Side-chain recognition between a minibinder and a Faecalibacterium DUF6017 domain-containing protein

Target sequence: MEAQVREEFRERLEIDTLAQRDDPDKLEELLDNIVEMYCCPRQTQYVGKQPQTTKAIRLRLDKLTSQHVEYIFDVMSNTTQPIKNIMAYLRTTILNAPTTMEHYYQAQGNWLTAQSRKK

Starting minibinder sequence: SLMELFRQLEDAFERFKNRSDDDEEANRLLQEMYELTLELLSAMPGQPPIFFQLDHAIFALMADPDDEDAAEAFAEQLAKLEAAVEEAEN

Modelled complex:
């Protein structure tokens, strides 16, 4: 089960392609966290102090794309404060990436759409 | 108005800082802060660096609400955002 889930996310997120230009160790760490959350045997799990159902977590993780992985790395590289609980922070960032990135794209997308029309 | 949204975010952060020991209250307030931050981002698309740092601080606080360094980082970015909102309305 975990091996199948890991392979499925490796393909879906294009991990091997991203490893050509991003840190492969960090990509494997990200994949480890995704698989651990997805395959958790408990009905409810904690991300930091926040309880979430494993079902809800799986729904969020199923939205992830390779673009979200690139966004996650961009977000984490731009932080300027020390992170006390780095694992919970990473998992929180992963779970919120589709929502956060959608808002960033909407703001940027209006600009990019205007630029495309100039062509 | 942008200032109204900013004051709502500022108020949510004050309520977060003055919260009880209730984990559900902390989680609710952090979610409110996150949603207000996203609304402000949508209204102010020219300030992505401030919003990256606000989001990072919120995610760090979601990971550990007692992370005082993350709370200080959030407060620092709020001050920068206030200046940006004031400039945008002037």
């Amino acid at each position: 089960m975990e091996a199948q889930v890991r392979e499925e996310f490796r393909e879906r997120l294009e991990i091997d392609t991203l490893a050509q230009r991003d840190d492969p160790d960090k990509l494997e760490e990200l994949l480890d966290n995704i698989v651990e959350m997805y395959c958790c045997p408990r009905q409810t799990q904690y991300v930091g102090k926040q309880p979430q159902t494993t079902k809800a977590i799986r729904l969020r993780l199923d939205k992830l794309t390779s673009q979200h992985v690139e966004y996650i790395f961009d977000v984490m590289s731009n932080t300027t404060q020390p992170i006390k609980n780095i694992m919970a922070y990473l998992r929180t960032t992963i779970l919120n990436a589709p929502t956060t990135m959608e808002h960033y794209y909407q703001a940027q997308g209006n600009w990019l759409t205007a630029q495309s029309r100039k062509k | 108005s942008l200032m109204e949204l900013f004051r709502q975010l500022e108020d949510a952060f004050e309520r977060f800082k003055n919260r009880s020991d209730d984990d559900e209250e902390a989680n609710r307030l952090l979610q409110e802060m996150y949603e207000l931050t996203l609304e402000l981002l949508s209204a102010m698309p020219g300030q992505p660096p401030i919003f990256f740092q606000l989001d990072h601080a919120i995610f760090a606080l979601m990971a550990d609400p007692d992370d005082e360094d993350a709370a200080e980082a959030f407060a620092e970015q709020l001050a920068k955002l206030e200046a940006a909102v004031e400039e945008a309305e002037n």

The site on the DUF6017 domain-containing protein was mostly helical, taking in target Y71 to N78 and A88 to A107, the intervening loop from T79 to K84, and an edge around K49 and Q50. The 90-residue binder met it chiefly with helices 2 and 3 and served as the first working design. All structures and binding effects described here, however plausible, were computed and not measured.

1. The paired substitutions L38F and D55G were predicted to bind worse. Binder L38, in helix 2, had rested against target H103, while D55, in helix 3, had hydrogen-bonded to target Y104. The variant could not be placed reliably, and the effects of added bulk and a lost polar side chain could not be separated.

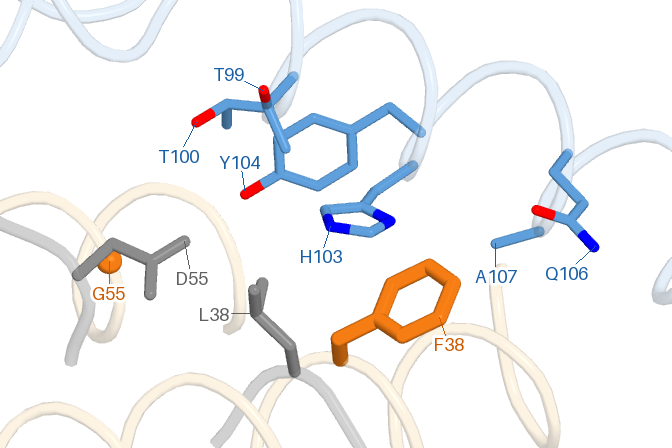
L38F and D55G near target H103 and Y104, with old side chains in gray, new ones in orange and target residues in blue. Here and below, any dashes link polar atoms that lie close in one sampled model; some don't hold up in repeat predictions, and the text doesn't count them.

2. D66E, in a binder loop, left predicted binding about the same. A glancing contact shifted from target K49 to K84, suggesting a peripheral position. Binder L41, F52 and D55 lost contacts with target Y104 at no evident cost.

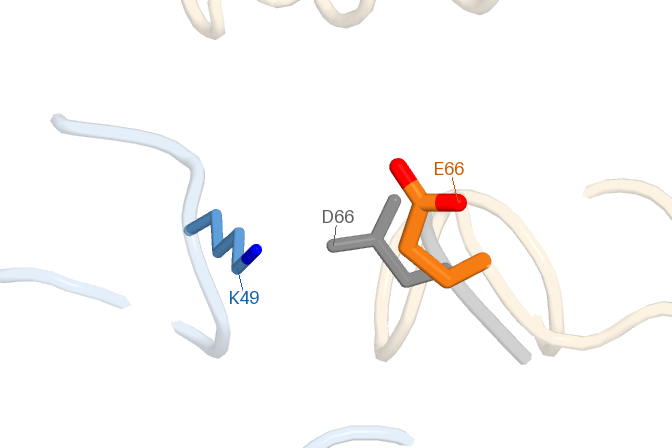
D66E beside target K49.

3. With F59L in helix 3, the binder was predicted to bind worse. The phenylalanine had lain against target Y89, T92 and N96. Leucine may have covered this partly polar surface less well while offering no hydrogen bonds, but no dependable pose emerged to confirm it.

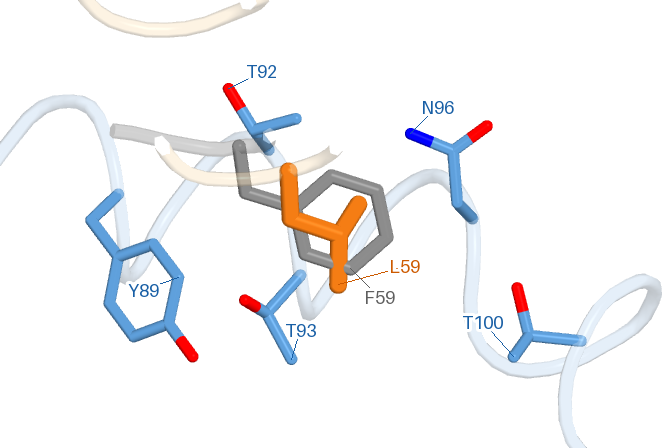
F59L with target Y89, T92 and N96.

4. Combining Y34Q in helix 2 with A73Q in helix 4 worsened predicted binding. Binder Y34 had packed against target N96 and hydrogen-bonded to T100, whereas binder A73 had only grazed target Q81. Losing the tyrosine seemed the likelier cause, but the new pose was uncertain and neither substitution was tried alone.

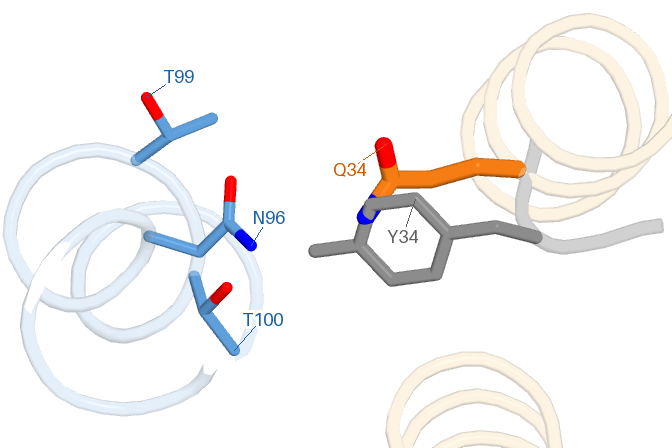
Y34Q with target N96, T99 and T100.

5. M62H, in helix 3, was predicted to bind worse. The methionine had fitted against target Q50 and T92. A rigid, polar ring was perhaps a poor replacement for that flexible chain, although the variant's placement remained unresolved.

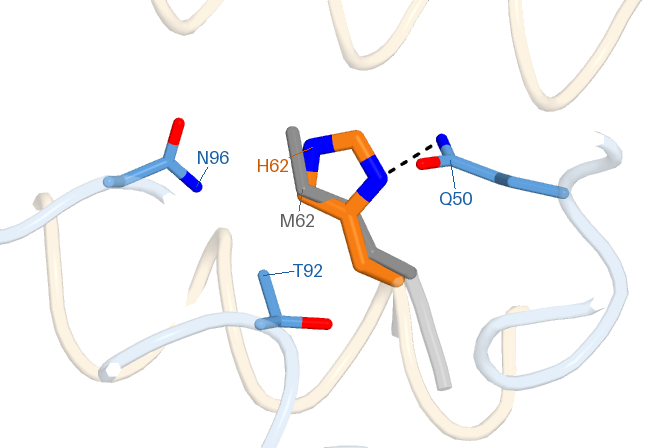
M62H near target Q50, T92 and N96.

6. F52V, in helix 3, made little difference to predicted binding. Packing moved from target V75 to Y104, and the binder's backbone hydrogen bond to Y104 persisted. The aromatic ring appeared dispensable here.

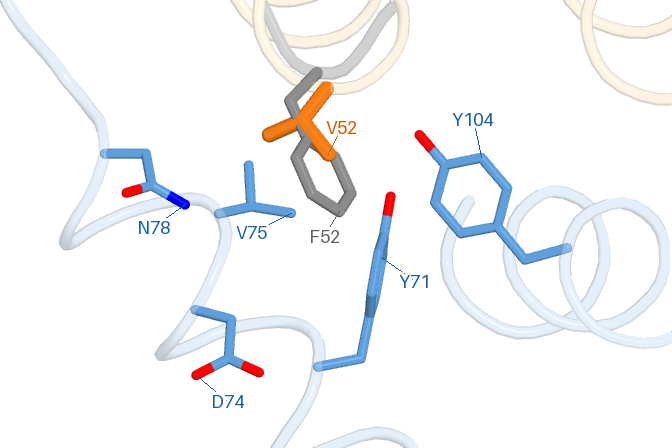
F52V with target V75, N78 and Y104.

7. The helix 3 substitution A63L gave a design predicted to bind worse. The alanine had sat against target A88 and Y89. No convincing complex was obtained with leucine, possibly because this close approach left little room beyond a methyl group.

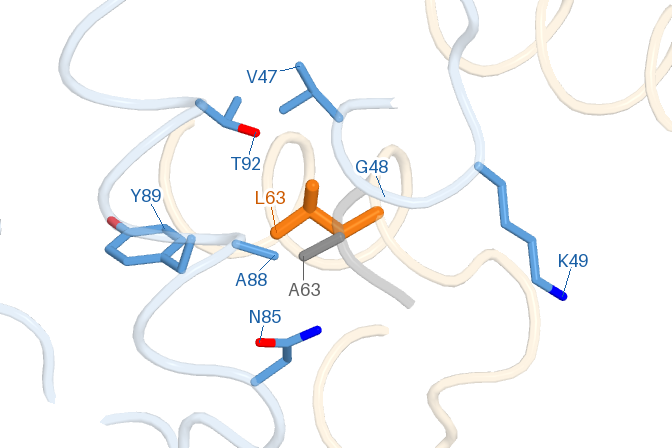
A63L among target K49, A88 and Y89.

8. Predicted binding was essentially unchanged by N27P in helix 2. Proline retained the contact with target Q50 and added P51, while binder P45 reached target N110. The extra contacts brought no clear benefit, and the starting sequence remained the working design.

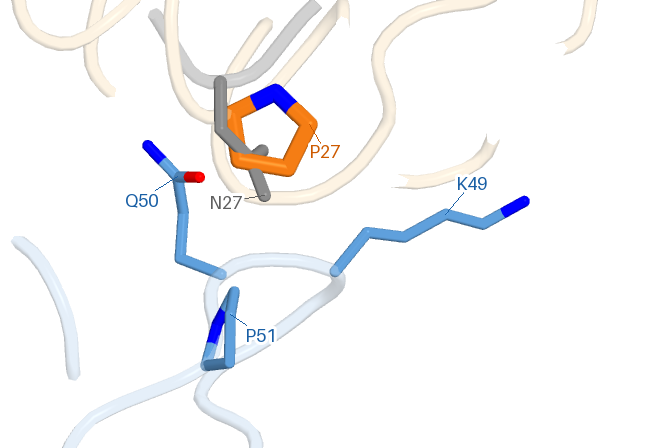
N27P beside target K49, Q50 and P51.

9. Together, P48S and F59N in helix 3 were predicted to bind better. Binder residue 48 only brushed target Y104 in either form. N59 kept the phenylalanine's packing against target Y89 and T92, added T93, and hydrogen-bonded to T93 and N96. Binder Y34 gained a bond to the backbone of target N96, and binder D55 switched its bond from target Y104 to Y71, although binder F52 and D64 lost contacts. An amide matching these polar neighbors could explain the contrast with leucine, but a contribution from P48S was not excluded. Both substitutions entered the working design.

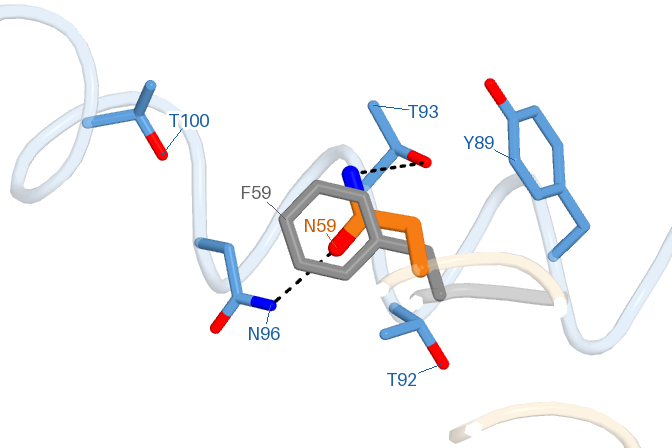
F59N with target Y89, T92, T93 and N96.

10. H56W with N59Q, both in helix 3, was predicted to bind worse. Tryptophan retained the histidine's packing against target T79, I83 and Y89 and added Q81, but lacked its hydrogen bond to Y89. The longer amide at binder position 59 bonded to target T92 and N96 instead of T93 and N96, and binder A60 lost contact with target Y89. Either substitution could have upset the polar fit.

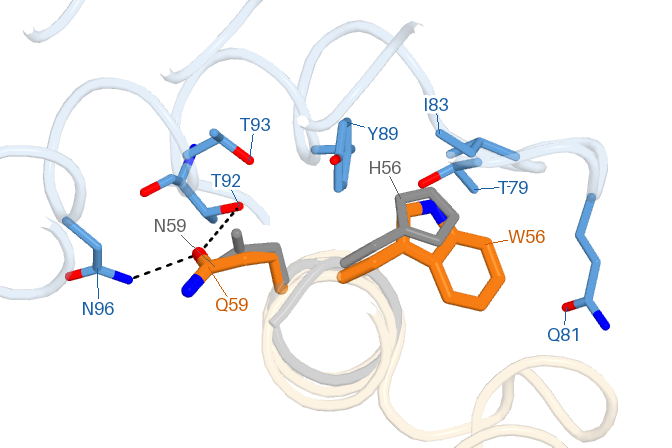
H56W and N59Q with target T79, Q81, Y89, T92 and N96.

11. I58L, in helix 3, had no appreciable effect on predicted binding. Neither isomer made lasting contact with the target, and the loss of a salt bridge between binder D23 and target K49 carried no clear penalty.

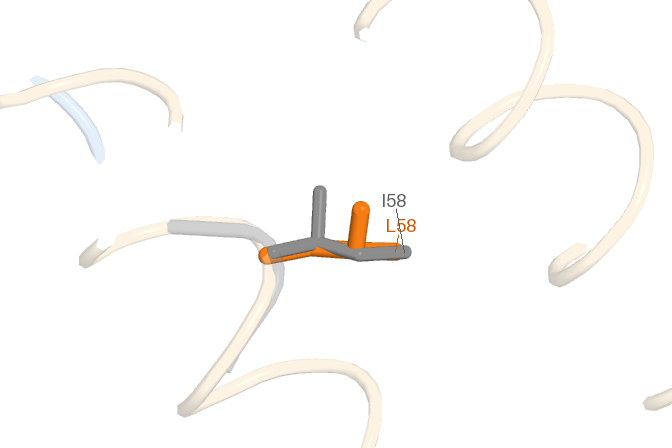
I58L, with no target residue close enough to be drawn.

12. After F52M in helix 3, the design was predicted to bind better. In the working design, the phenylalanine had leaned on target Y71 and Y104. Methionine lay against target V75 and N78 instead, while its backbone hydrogen-bonded to Y104. Since valine had been neutral in the earlier background, reach combined with flexibility probably mattered more than removal of the ring. F52M was kept.

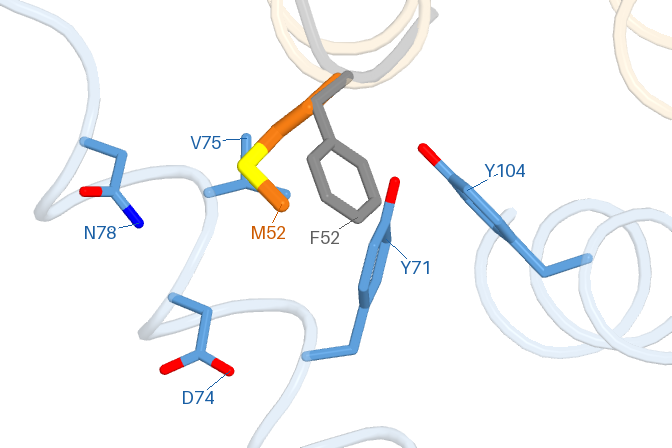
F52M among target Y71, V75, N78 and Y104.

13. L41W and S42Q, in helix 2, were together predicted to bind far worse. Binder L41 had touched both target H103 and Y104, but tryptophan kept only Y104. Binder residue 42 exchanged a backbone hydrogen bond to target N110 for a bond to Q106. On helix 3, M52, Q53 and N59 lost interactions with target N78, T79 and T93, respectively, suggesting that the added bulk disturbed the binder's seating.

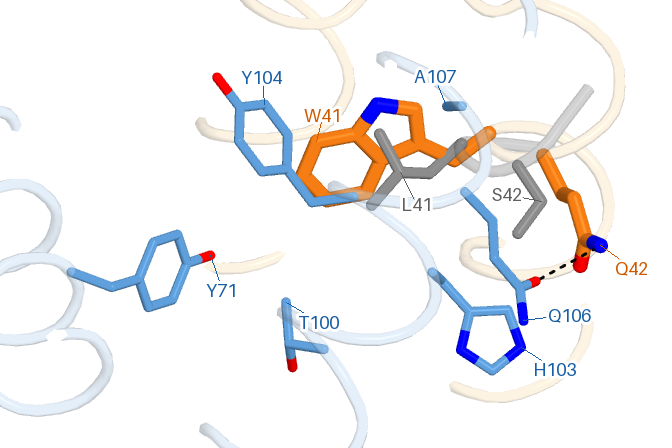
L41W and S42Q near target H103, Y104 and Q106.

14. F51D, in helix 3, made predicted binding far worse. The phenylalanine had scarcely touched target Y104, whereas aspartate packed against it and formed a backbone hydrogen bond, so the local contacts did not explain the result. Binder L41, P45 and Q53 lost contacts with target Y104, A107 and T79, respectively. Replacing a large nonpolar group with a charge may have disrupted the binder's own packing.

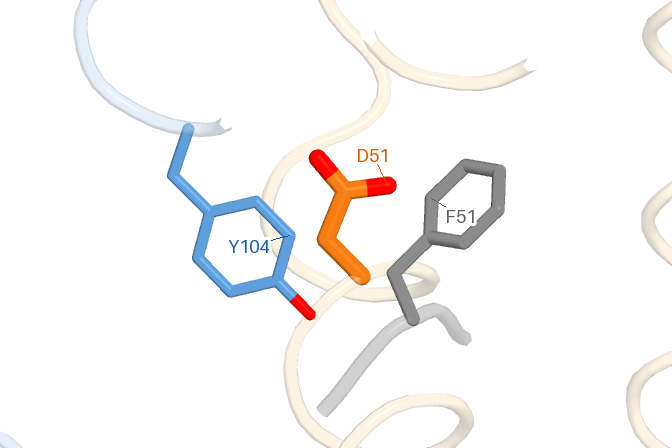
F51D beside target Y104.

15. The helix 2 variant L41M was predicted to bind about as well as the working design. Methionine preserved the contacts with target H103 and Y104, as suited a nonpolar chain of similar size, although binder M52 slipped away from target N78.

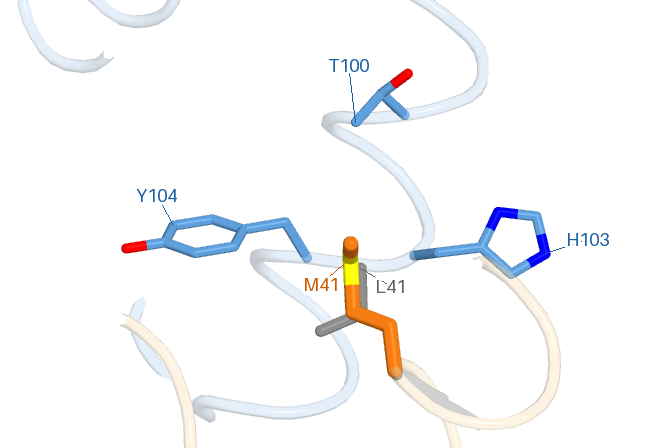
L41M with target T100, H103 and Y104.

16. D69E, in helix 4, left predicted binding much as it was. Aspartate had skimmed target Q81, P82 and K84, and the longer glutamate settled against P82 without evident advantage. It was not retained.

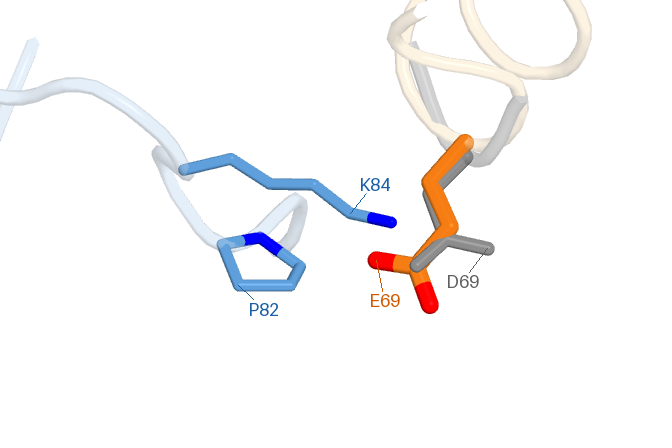
D69E near target P82 and K84.

17. When L41P in helix 2 accompanied D69E, the binder was predicted to bind worse. Proline kept contact with target Y104 but lost H103, while the glutamate again met P82. New contacts from binder H56 and D64 came with losses at P45, M52 and Q53. Because D69E alone had been neutral, proline was the probable cause, through its shorter reach or its tendency to distort helices.

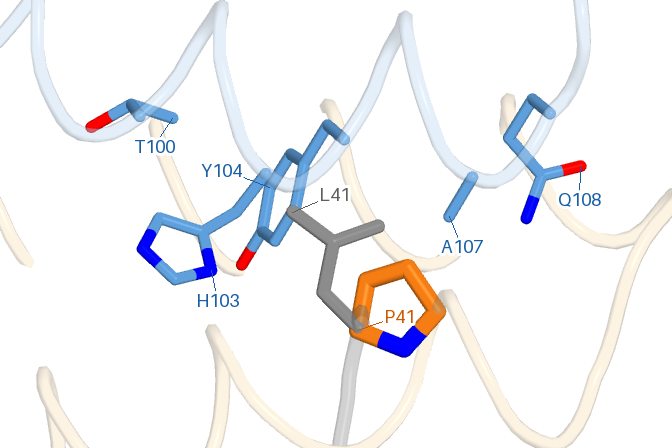
L41P with target H103, Y104 and A107.

18. A60L, in helix 3, was predicted to bind better. Alanine had reached only target Y89, but leucine also met Q81 and I83, apparently filling space beside the target loop. Binder L38 gained packing with target T99, binder H56 a hydrogen bond to the backbone of target Q81, and binder D67 a salt bridge with target K84. These gains seemed to outweigh losses at binder Q53, N59 and A63, and A60L joined the working design.

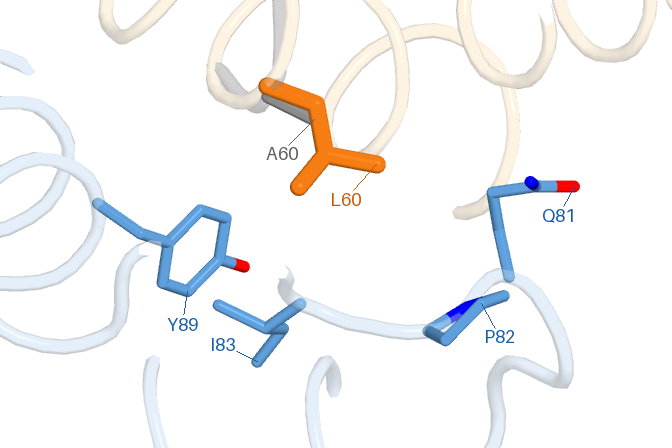
A60L among target Q81, I83 and Y89.

19. P45E, in the loop after helix 2, produced no clear change in predicted binding. Proline had rested on target A107, which glutamate hardly reached, so that contact appeared to contribute little. The proline stayed.

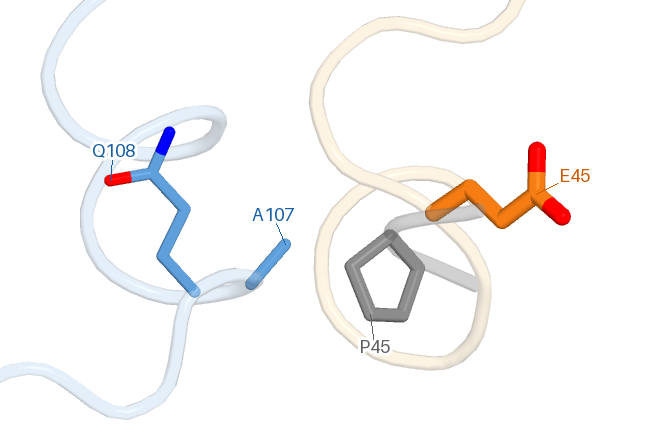
P45E beside target A107 and Q108.

The best design carried P48S, F52M, F59N and A60L. It was predicted to bind far better than the starting sequence, and its interface was modelled with confidence.

Final sequence: SLMELFRQLEDAFERFKNRSDDDEEANRLLQEMYELTLELLSAMPGQSPIFMQLDHAINLLMADPDDEDAAEAFAEQLAKLEAAVEEAEN

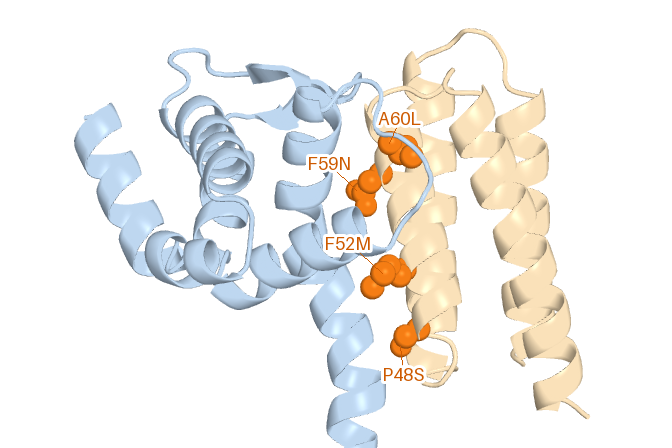
The final complex, with the target in pale blue, the binder in pale orange and the substituted side chains as orange spheres.

Against this target, the predictions favored a binder helix 3 that mixed nonpolar packing with well-placed polar groups. Position 52 suited a flexible methionine against target V75 and N78, and position 60 a leucine against target Q81, I83 and Y89. Histidine at binder position 56 supplied hydrogen bonds to target T79, Q81 and Y89. Asparagine at binder position 59, introduced alongside S48, matched the polar patch of target T92, T93 and N96. Methionine at 62 and a small residue at 63 completed this face of the binder.

On helix 2, the favored design kept Y34 against target N96 and T100, L38 against target H103, and a medium-sized nonpolar residue at 41 across target H103 and Y104. Acidic binder residues paired with target K49 and K84 at the rim, where lengthening D66 or D69 gained nothing. The predictions argued against aspartate at binder position 51, leucine at 59 or 63, histidine at 62, proline at 41, and enlarging 41 and 42 together.